# Designing a minibinder against HypA

The target is the hydrogenase maturation factor HypA from Suipraeoptans intestinalis.

Target sequence: MHELGIVFEIVKKLDEVVRQSGIDPSEIAEILLELGEASTIVPKYLKECWPAATDGTEFEHVEMEIQVVTATVRCKQCGKVYEYLNQGKVCPGCGSEACSIVTGREFYLKEIHLFYEEEEV

Starting binder sequence: QRIRFDDDYYEAEIEEKGDNEYEAYIRAKNKDDDDDSFILYMAATKKKDGDDSRVTLTLKVRAPLNGDSPDFLSSNNGILSSIFDLLRRKLQ

The predicted pose of the binder on its target:
């Protein structure tokens, strides 16, 4: 799976949300994605592909920002929640390697930011 | 400091949080208590930037990018657009 196909699906979802909400696409400045750290999607490549998906659309001016969610897991032995990538894959409380994911697999359109300027005195 | 209105399926509340700062909440009518996990939230602020004013509107949707859209987005009857219009008027 590659990020170019993913950005085209994001534009499709954004268009769906905009049409159903009555938002004026020309007023959208930025979208904010929520992306889990444990995802195979790479934020840098996603951002680099974004213009290819928006060029020639009503979203051509829209910037993409990404909020990365830390990958956390729950130890199956002692129940402690810890950061998976920073702890070397073992529970800091009991040393068990048995865990289940709590956060870090998110993939959401979190926010749409609309900006406009008024020059009226 | 609170404005409430509704339509057949949804109710909305707009609250003034401070000078040129508003929040809006939308919830479904008659939704069962166990399935009230999605509340649409909007924030609107106006700030001066030199000689111009800038209005920022934020719609927090949290729509899954690999799943179905929330029911509100697919079935709302213009209440979201009405809230945008009201907020724009208050911030002019």
């Amino acid at each position: 799976m590659h990020e170019l196909g993913i950005v085209f699906e994001i534009v499709k979802k954004l268009d769906e949300v905009v049409r159903q909400s009555g938002i004026d696409p020309s007023e959208i400045a930025e979208i904010l994605l929520e992306l889990g750290e444990a995802s195979t999607i790479v934020p840098k490549y996603l951002k680099e592909c974004w213009p290819a998906a928006t060029d020639g659309t009503e979203f051509e001016h829209v910037e993409m920002e990404i909020q990365v969610v830390t990958a956390t897991v729950r130890c199956k032995q002692c129940g402690k929640v810890y950061e998976y990538l920073n702890q070397g894959k073992v529970c800091p409380g009991c040393g068990s390697e048995a865990c289940s994911i709590v956060t870090g697999r998110e993939f959401y359109l979190k926010e749409i930011h609309l900006f406009y300027e008024e020059e009226e005195v | 400091q609170r404005i409430r209105f509704d339509d057949d399926y949804y109710e909305a509340e707009i609250e003034e949080k401070g000078d040129n700062e508003y929040e809006a909440y939308i919830r479904a009518k008659n939704k069962d208590d166990d399935d009230d996990s999605f509340i649409l939230y909007m924030a609107a602020t106006k700030k001066k930037d030199g000689d111009d004013s800038r209005v920022t509107l934020t719609l927090k949707v949290r729509a899954p990018l690999n799943g179905d859209s929330p029911d509100f987005l697919s079935s709302n009857n213009g209440i979201l657009s009405s809230i945008f219009d009201l907020l724009r008027r208050k911030l002019q």

Every structure and every effect on binding described here comes from computation rather than from experiment.

## The binder's pairing strand and the loop beyond it

The first mutant has leucine in place of the binder's Ala63, a loop residue whose backbone hydrogen bonds to that of target Leu109. The predicted verdict is neutral for binding, and the parent sequence stays as it is. Leucine keeps the backbone bond and adds side-chain contact with target Lys13 and Leu109. There is evidently room for a larger group, although filling it brings no clear benefit here.

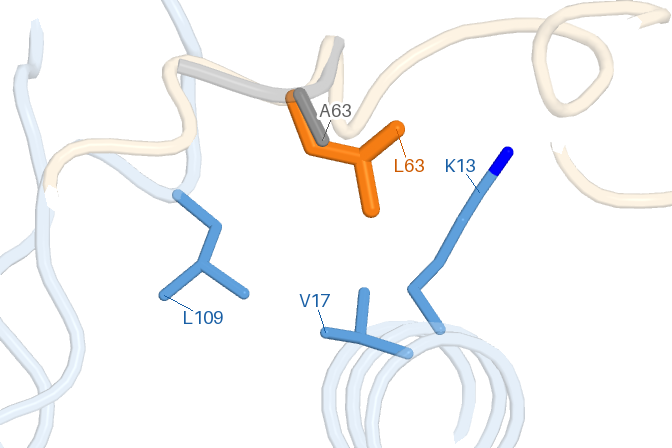
Leucine in place of Ala63, near target Lys13, Val17 and Leu109, with the old side chain gray, the new one orange and target residues blue. The close-ups each come from a single predicted structure, whose polar contacts are dashed; some don't hold up in repeat predictions, and the text doesn't count them.

The next mutant puts tyrosine in place of Thr58. This residue lies in the binder strand that pairs with a target strand, and it rests against target Glu111 and His113. The bottom line is poorer predicted binding, so threonine stays. The mutant has no reliable modelled pose from which to read contacts. Threonine is compact and well suited to strands, and a large ring may be hard to accommodate in its place.

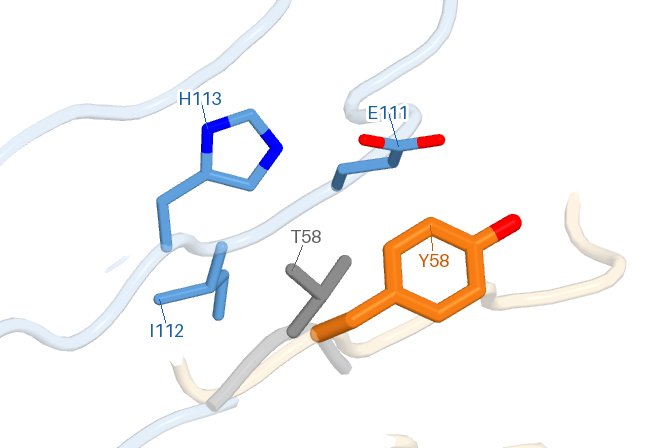
Tyrosine in place of Thr58, with the mutant laid onto the parent's pose beside target Glu111, Ile112 and His113.

Two mutations now come together: glutamine in place of Pro64 and glutamine in place of Arg88. The binder's loop proline lies against target Tyr108, while its helical arginine forms a salt bridge with target Glu27. Scoring the pair suggests much poorer binding, and neither is kept. Again the complex cannot be modelled with confidence. Losing the proline could relax the loop, and losing the arginine removes a charge pair, but their effects cannot be separated.

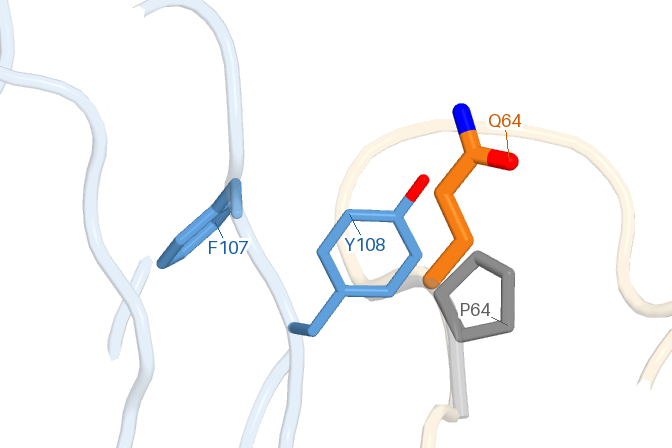
Glutamine in place of Pro64, near target Phe107 and Tyr108.

Another double mutant combines aspartate in place of Thr56 with leucine in place of Ala63. In the parent sequence, Thr56 touches target Phe115 and Ala63 makes its backbone bond to target Leu109. This binder should bind far more avidly, according to the prediction, and it becomes the parent sequence with both mutations. Asp56 still touches Phe115, and Leu63 adds side-chain contact with Leu109. Since leucine alone is neutral, the gain presumably depends on the aspartate, either by itself or in combination. The contacts do not explain its size.

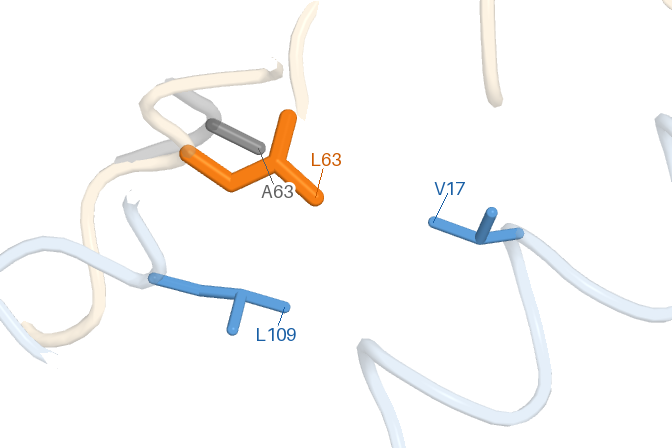
Leucine in place of Ala63 in the double mutant, near target Val17 and Leu109.

Next comes lysine in place of the binder's Arg62. The arginine forms a salt bridge with target Glu34, leans on target Tyr108, and makes backbone hydrogen bonds to target Leu109 and Lys110. Grafting lysine onto the parent sequence greatly loosens its predicted grip, so arginine remains. Lysine retains the Tyr108 contact and the Leu109 bond, but the salt bridge and the Lys110 bond disappear. Positive charge alone seems insufficient: the longer reach and broad guanidinium group of arginine probably allow it to meet the glutamate while the backbone stays in place.

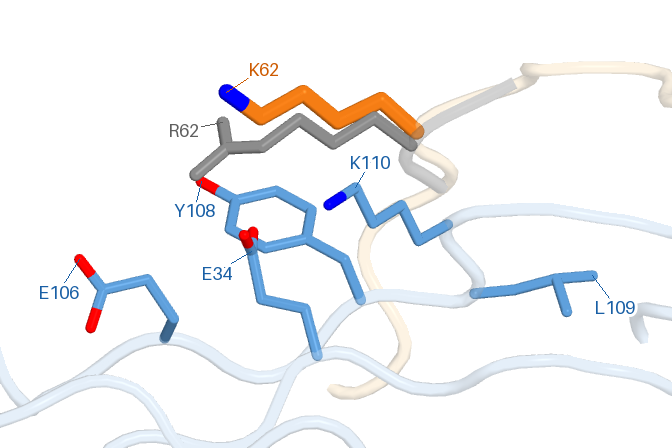
Lysine in place of Arg62, among target Glu34, Tyr108, Leu109 and Lys110.

Farther along the loop, leucine is tried in place of the binder's Ser69, which hydrogen bonds to Lys13 and Glu16 on a target helix. Predicted affinity decreases relative to the parent sequence, and the mutation is dropped. Leucine touches both residues, but its side chain can hydrogen bond to neither, and nearby binder contacts with target Val17 and Gln20 are lost. This charged patch appears to suit a small hydroxyl group better than a hydrocarbon.

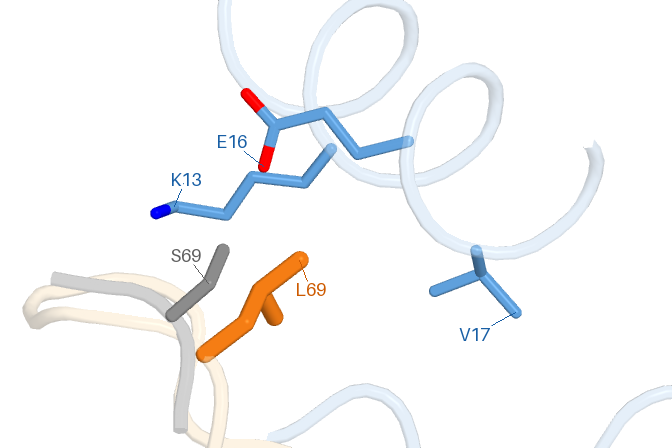
Leucine in place of Ser69, beside target Lys13, Glu16 and Val17.

## Near the target's acidic end

Back in the pairing strand, a mutant carries tyrosine in place of Val55. The valine meets target Tyr116 through both a backbone hydrogen bond and side-chain contact. The computed verdict is destabilizing for binding, and valine is retained. Tyrosine preserves the backbone bond, but its side chain leaves Tyr116 to touch and hydrogen bond with target Glu118. The new polar bond apparently fails to repay the loss of close packing between the strands.

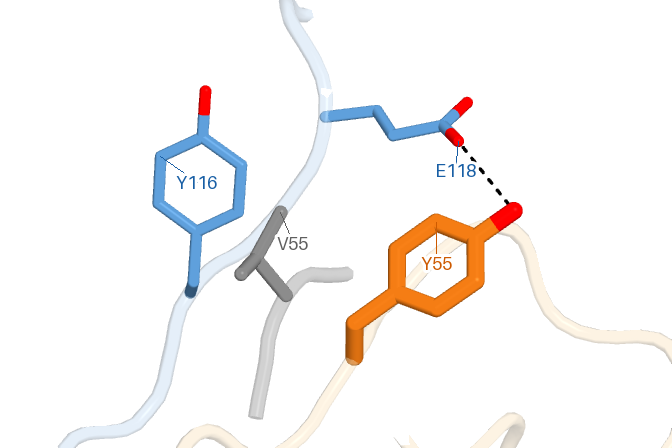
Tyrosine in place of Val55, near target Tyr116 and Glu118.

The following mutation is isoleucine in place of Asp52, at the start of the same binder strand, where the aspartate only grazes target Glu118 and Glu119. The bottom line is improved predicted binding, and Ile52 joins the parent sequence. Isoleucine lies against target Glu117, and neighboring binder Asp51 gains a backbone hydrogen bond to target Glu120. Removing a negative charge beside a run of glutamates plausibly helps. Isoleucine also branches at its beta carbon, a shape that favors strands and may help the pairing extend.

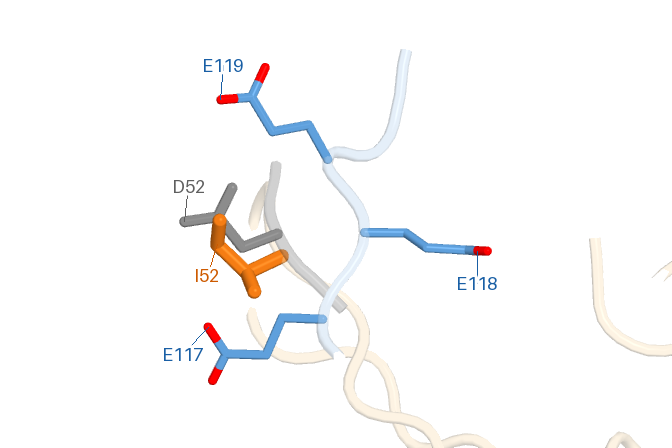
Isoleucine in place of Asp52, beside target Glu117, Glu118 and Glu119.

## The loop along the target helix

Leucine is now tested in place of the binder's Asn77, a loop residue with no consistent target contact. Scoring this mutant suggests much poorer binding, and it is set aside. Leucine reaches target Gln20 and Ser21 and makes a backbone hydrogen bond to Gln20. Elsewhere, however, binder Lys46 loses its salt bridges to target Glu118 and Glu120, and binder Asp51 loses its bond to Glu120. The local gain may come with a shift of the binder that disturbs the far end of the interface.

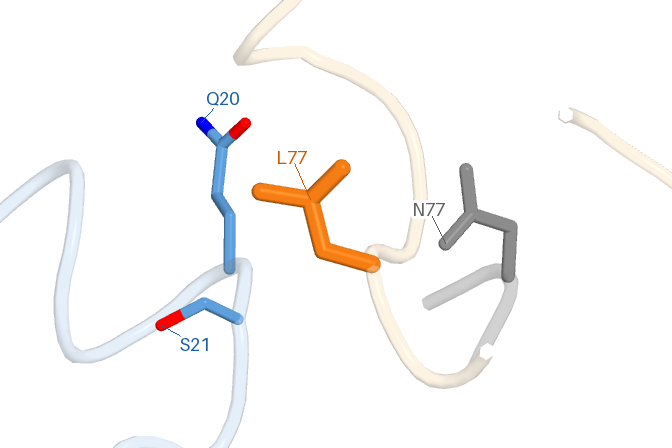
Leucine in place of Asn77, near target Gln20 and Ser21, with the parent laid onto the mutant's pose.

The next mutant pairs phenylalanine in place of Leu65 with leucine in place of Asn77. While Asn77 has no lasting partner, Leu65 nestles among target Ile10, Phe107, Tyr108 and Leu109 and makes a backbone hydrogen bond to Phe107. This binder is expected to bind far less avidly than the parent sequence, which is retained. Phe65 additionally reaches target Lys13 and Leu33 but loses the backbone bond, and Leu77 again touches Gln20 and Ser21. Because Leu77 is already very costly alone, this result says little about the phenylalanine.

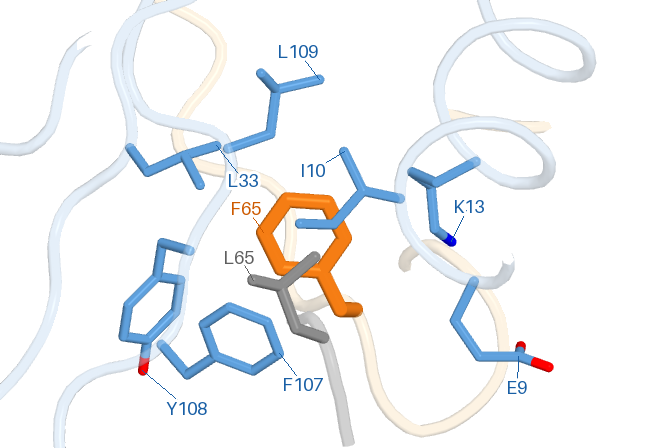
Phenylalanine in place of Leu65 in the mutant that also carries Leu77, among target Ile10, Lys13, Leu33, Phe107, Tyr108 and Leu109.

Phenylalanine in place of Leu65 is then examined alone, in the same largely hydrophobic pocket between the target's helix and strand. Grafting it onto the parent sequence loosens the predicted grip, so leucine stays. The ring again touches more target residues, yet the backbone bond to target Phe107 is missing, as is the bond from the backbone of binder Pro64 to target Lys13. The larger side chain probably displaces the loop. A wider spread of contacts need not mean a better fit.

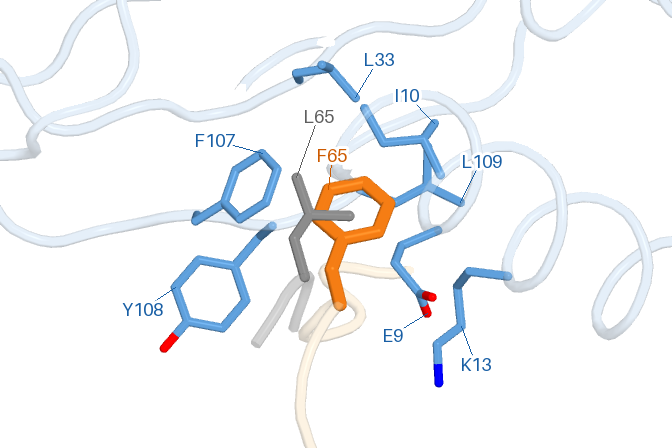
Phenylalanine in place of Leu65 as a single mutation, among target Ile10, Lys13, Leu33, Phe107, Tyr108 and Leu109.

A further mutant has proline in place of Gln1 and leucine in place of Val61. The binder's first residue makes no regular target contact, whereas Val61 touches target Leu109 and forms a backbone hydrogen bond to target Lys110. Predicted affinity is about maintained, and the parent sequence is left unchanged. Pro1 also stays clear of the target. Leu61 keeps the backbone bond and shifts its side-chain contacts to target Glu111 and Ile112, suggesting that this position tolerates either aliphatic residue.

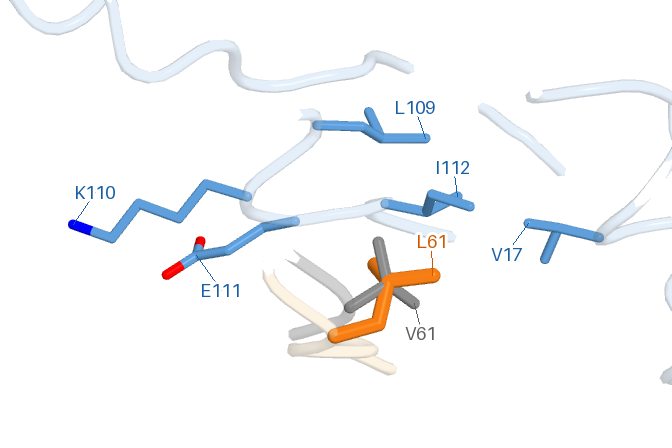
Leucine in place of Val61, near target Leu109, Lys110, Glu111 and Ile112.

Serine in place of Pro64 is next combined with phenylalanine in place of Leu65. The binder's proline rests on target Tyr108 and bonds through its backbone to target Lys13, while the leucine occupies the pocket beside target Phe107. The predicted verdict is strongly destabilizing for binding, and both mutations are discarded. Ser64 still touches Tyr108, but the backbone bonds to Lys13 and Phe107 are absent, as with phenylalanine alone. The larger penalty suggests that serine adds a cost, perhaps because the loop loses the rigidity of proline.

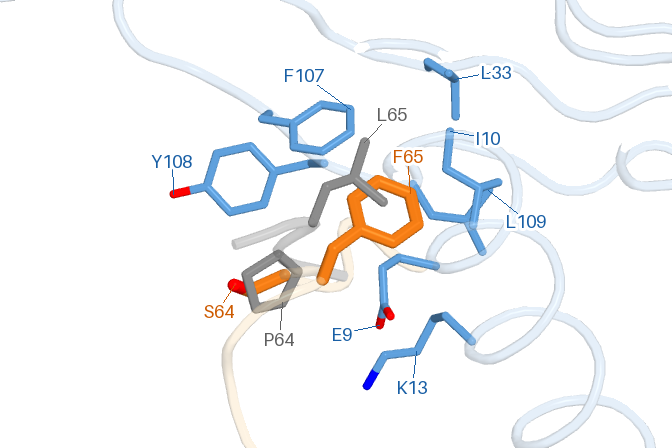
Serine in place of Pro64 and phenylalanine in place of Leu65, near target Ile10, Lys13, Phe107, Tyr108 and Leu109.

Phenylalanine in place of Leu65 also appears with leucine in place of Ser74. Unlike the pocket-filling Leu65, this binder serine has no stable contact with the target. The bottom line is much poorer predicted binding, and the parent sequence stands. Phe65 once more lacks the backbone bond to target Phe107, and Leu74 merely brushes target Glu16 and Gln20. Binder Leu80 and Ser81 both lose their hold on Gln20. Leu74 seems to deepen the penalty, possibly by disturbing the loop while burying little of its own surface.

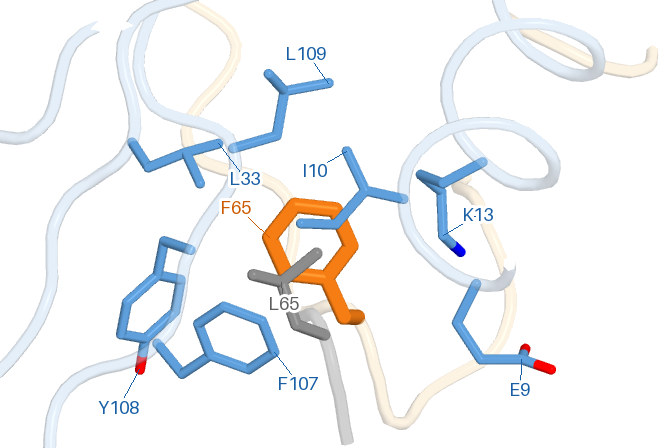
Phenylalanine in place of Leu65 in the mutant that also carries Leu74, among target Ile10, Leu33, Phe107, Tyr108 and Leu109.

## The flanks of the interface

The next mutant carries leucine in place of Ile52 and methionine in place of Phe72. The binder's isoleucine touches target Glu117, and its loop phenylalanine has no persistent target partner. Scoring the pair suggests poorer binding, so neither is adopted. Leu52 touches target Glu119 instead, Met72 remains out of contact, and binder Ser69 loses its hydrogen bond to target Glu16. Either the loss of beta branching in the strand or a change in loop shape could be responsible.

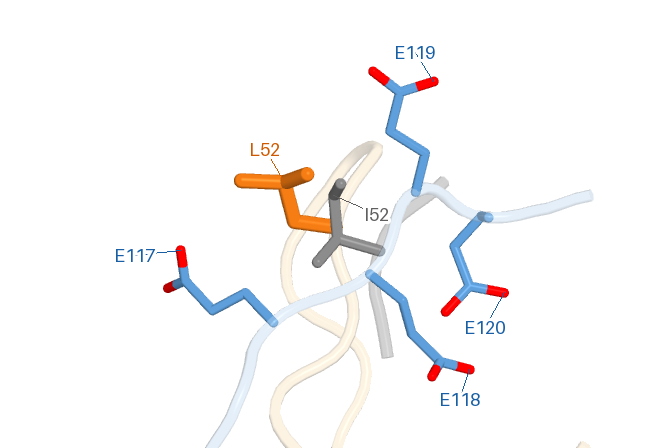
Leucine in place of Ile52, beside target Glu117, Glu118, Glu119 and Glu120.

Histidine is then tried in place of the binder's Ser53, which pairs its backbone with target Glu118 and both touches and hydrogen bonds to target Glu120. The prediction is that this binder should bind less avidly than the parent sequence, and serine is kept. Histidine preserves all these interactions, so the local contacts do not account for the decline. Binder Lys46 does lose its salt bridge to Glu120, which may reflect crowding by the ring.

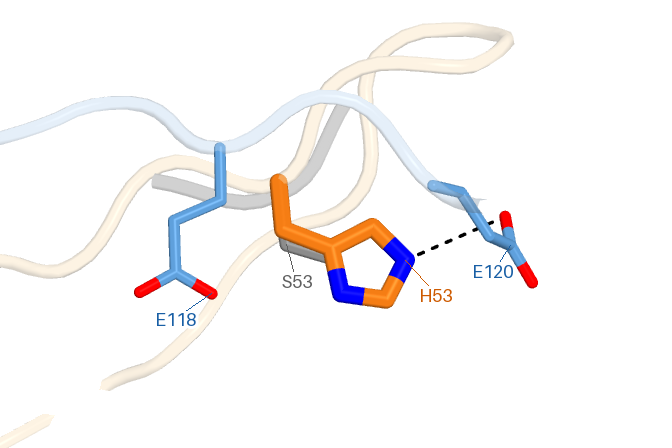
Histidine in place of Ser53, near target Glu118 and Glu120.

Another mutant brings together tyrosine in place of Asn66 and glutamate in place of Leu80. The loop asparagine touches target Phe107, while the leucine, in the binder's helix, lies against target Gln20 and Ser21. Grafting both onto the parent sequence greatly weakens its predicted grip, and they are not carried forward. Tyr66 adds contact with target Ile41, Glu80 moves to target Ile23, and binder Ser81 loses its backbone bond to Gln20. A charge beside hydrophobic Ile23 may be unfavorable, but the tyrosine could also contribute.

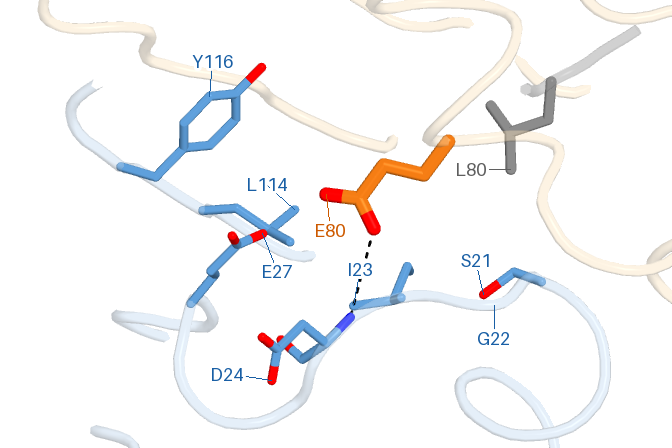
Glutamate in place of Leu80, near target Ser21, Ile23 and Glu27, with the parent laid onto the mutant's pose.

Serine in place of Lys48 is tested together with valine in place of Leu73. The binder's lysine, in the strand preceding the pairing strand, touches target Glu120. Its leucine contacts target Val17 and Gln20 and makes a backbone hydrogen bond to the latter. Predicted affinity decreases sharply, and the parent sequence is retained. Ser48 scarcely reaches Glu120, Val73 keeps only its packing against Gln20, and the binder loop loses hydrogen bonds to target Lys13 and Glu16. Both shorter side chains give up contact, and neither can be singled out.

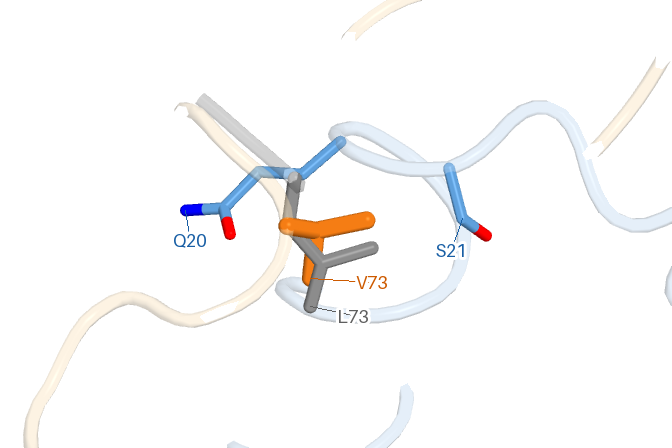
Valine in place of Leu73, near target Gln20 and Ser21, with the parent laid onto the mutant's pose.

## The interface as a whole

The best design carries isoleucine in place of Asp52, aspartate in place of Thr56 and leucine in place of Ala63. It is predicted to bind far better than the starting binder, and its interface is modelled with confidence.

Final binder sequence: QRIRFDDDYYEAEIEEKGDNEYEAYIRAKNKDDDDDSFILYMAATKKKDGDISRVDLTLKVRLPLNGDSPDFLSSNNGILSSIFDLLRRKLQ

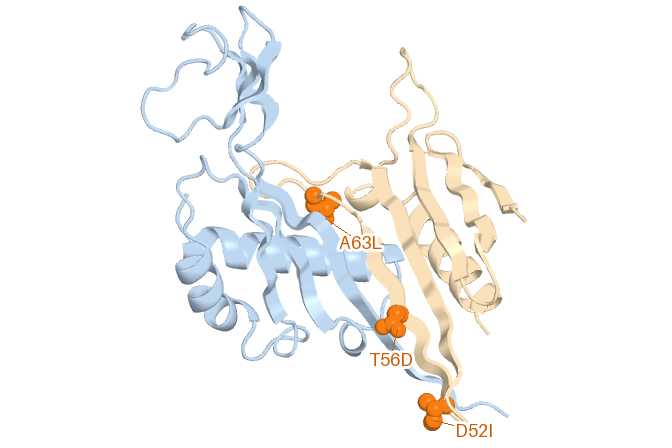
The final complex, with the target pale blue, the binder pale orange and the side chains that differ from the start as orange spheres.

Against HypA, the predictions favor a binder whose backbone pairs with the target from Phe107 to Glu120, through binder residues 51 to 65. Along the strand they prefer compact side chains, with valine at 55, threonine at 58 and serine at 53 each outperforming a ring. Beside the target's glutamates, they favor isoleucine over aspartate at binder position 52, with binder Lys46 supplying complementary charge. Aspartate at 56 is favored alongside leucine at 63, although it has no steady target contact in the final model.

In the binder loop, the predictions favor arginine at 62 for target Glu34, leucine at 65 for the pocket by target Ile10 and Phe107, and serine at 69 for target Lys13 and Glu16. Support for the binder's Pro64, Leu73, Leu80 and Arg88 is less direct, since each changes only in a double mutant. The changes to avoid, on these predictions, are lysine at 62, phenylalanine at 65, and leucine at the polar loop positions 69, 77 and probably 74. Added bulk is generally disfavored wherever it costs existing hydrogen bonds or salt bridges.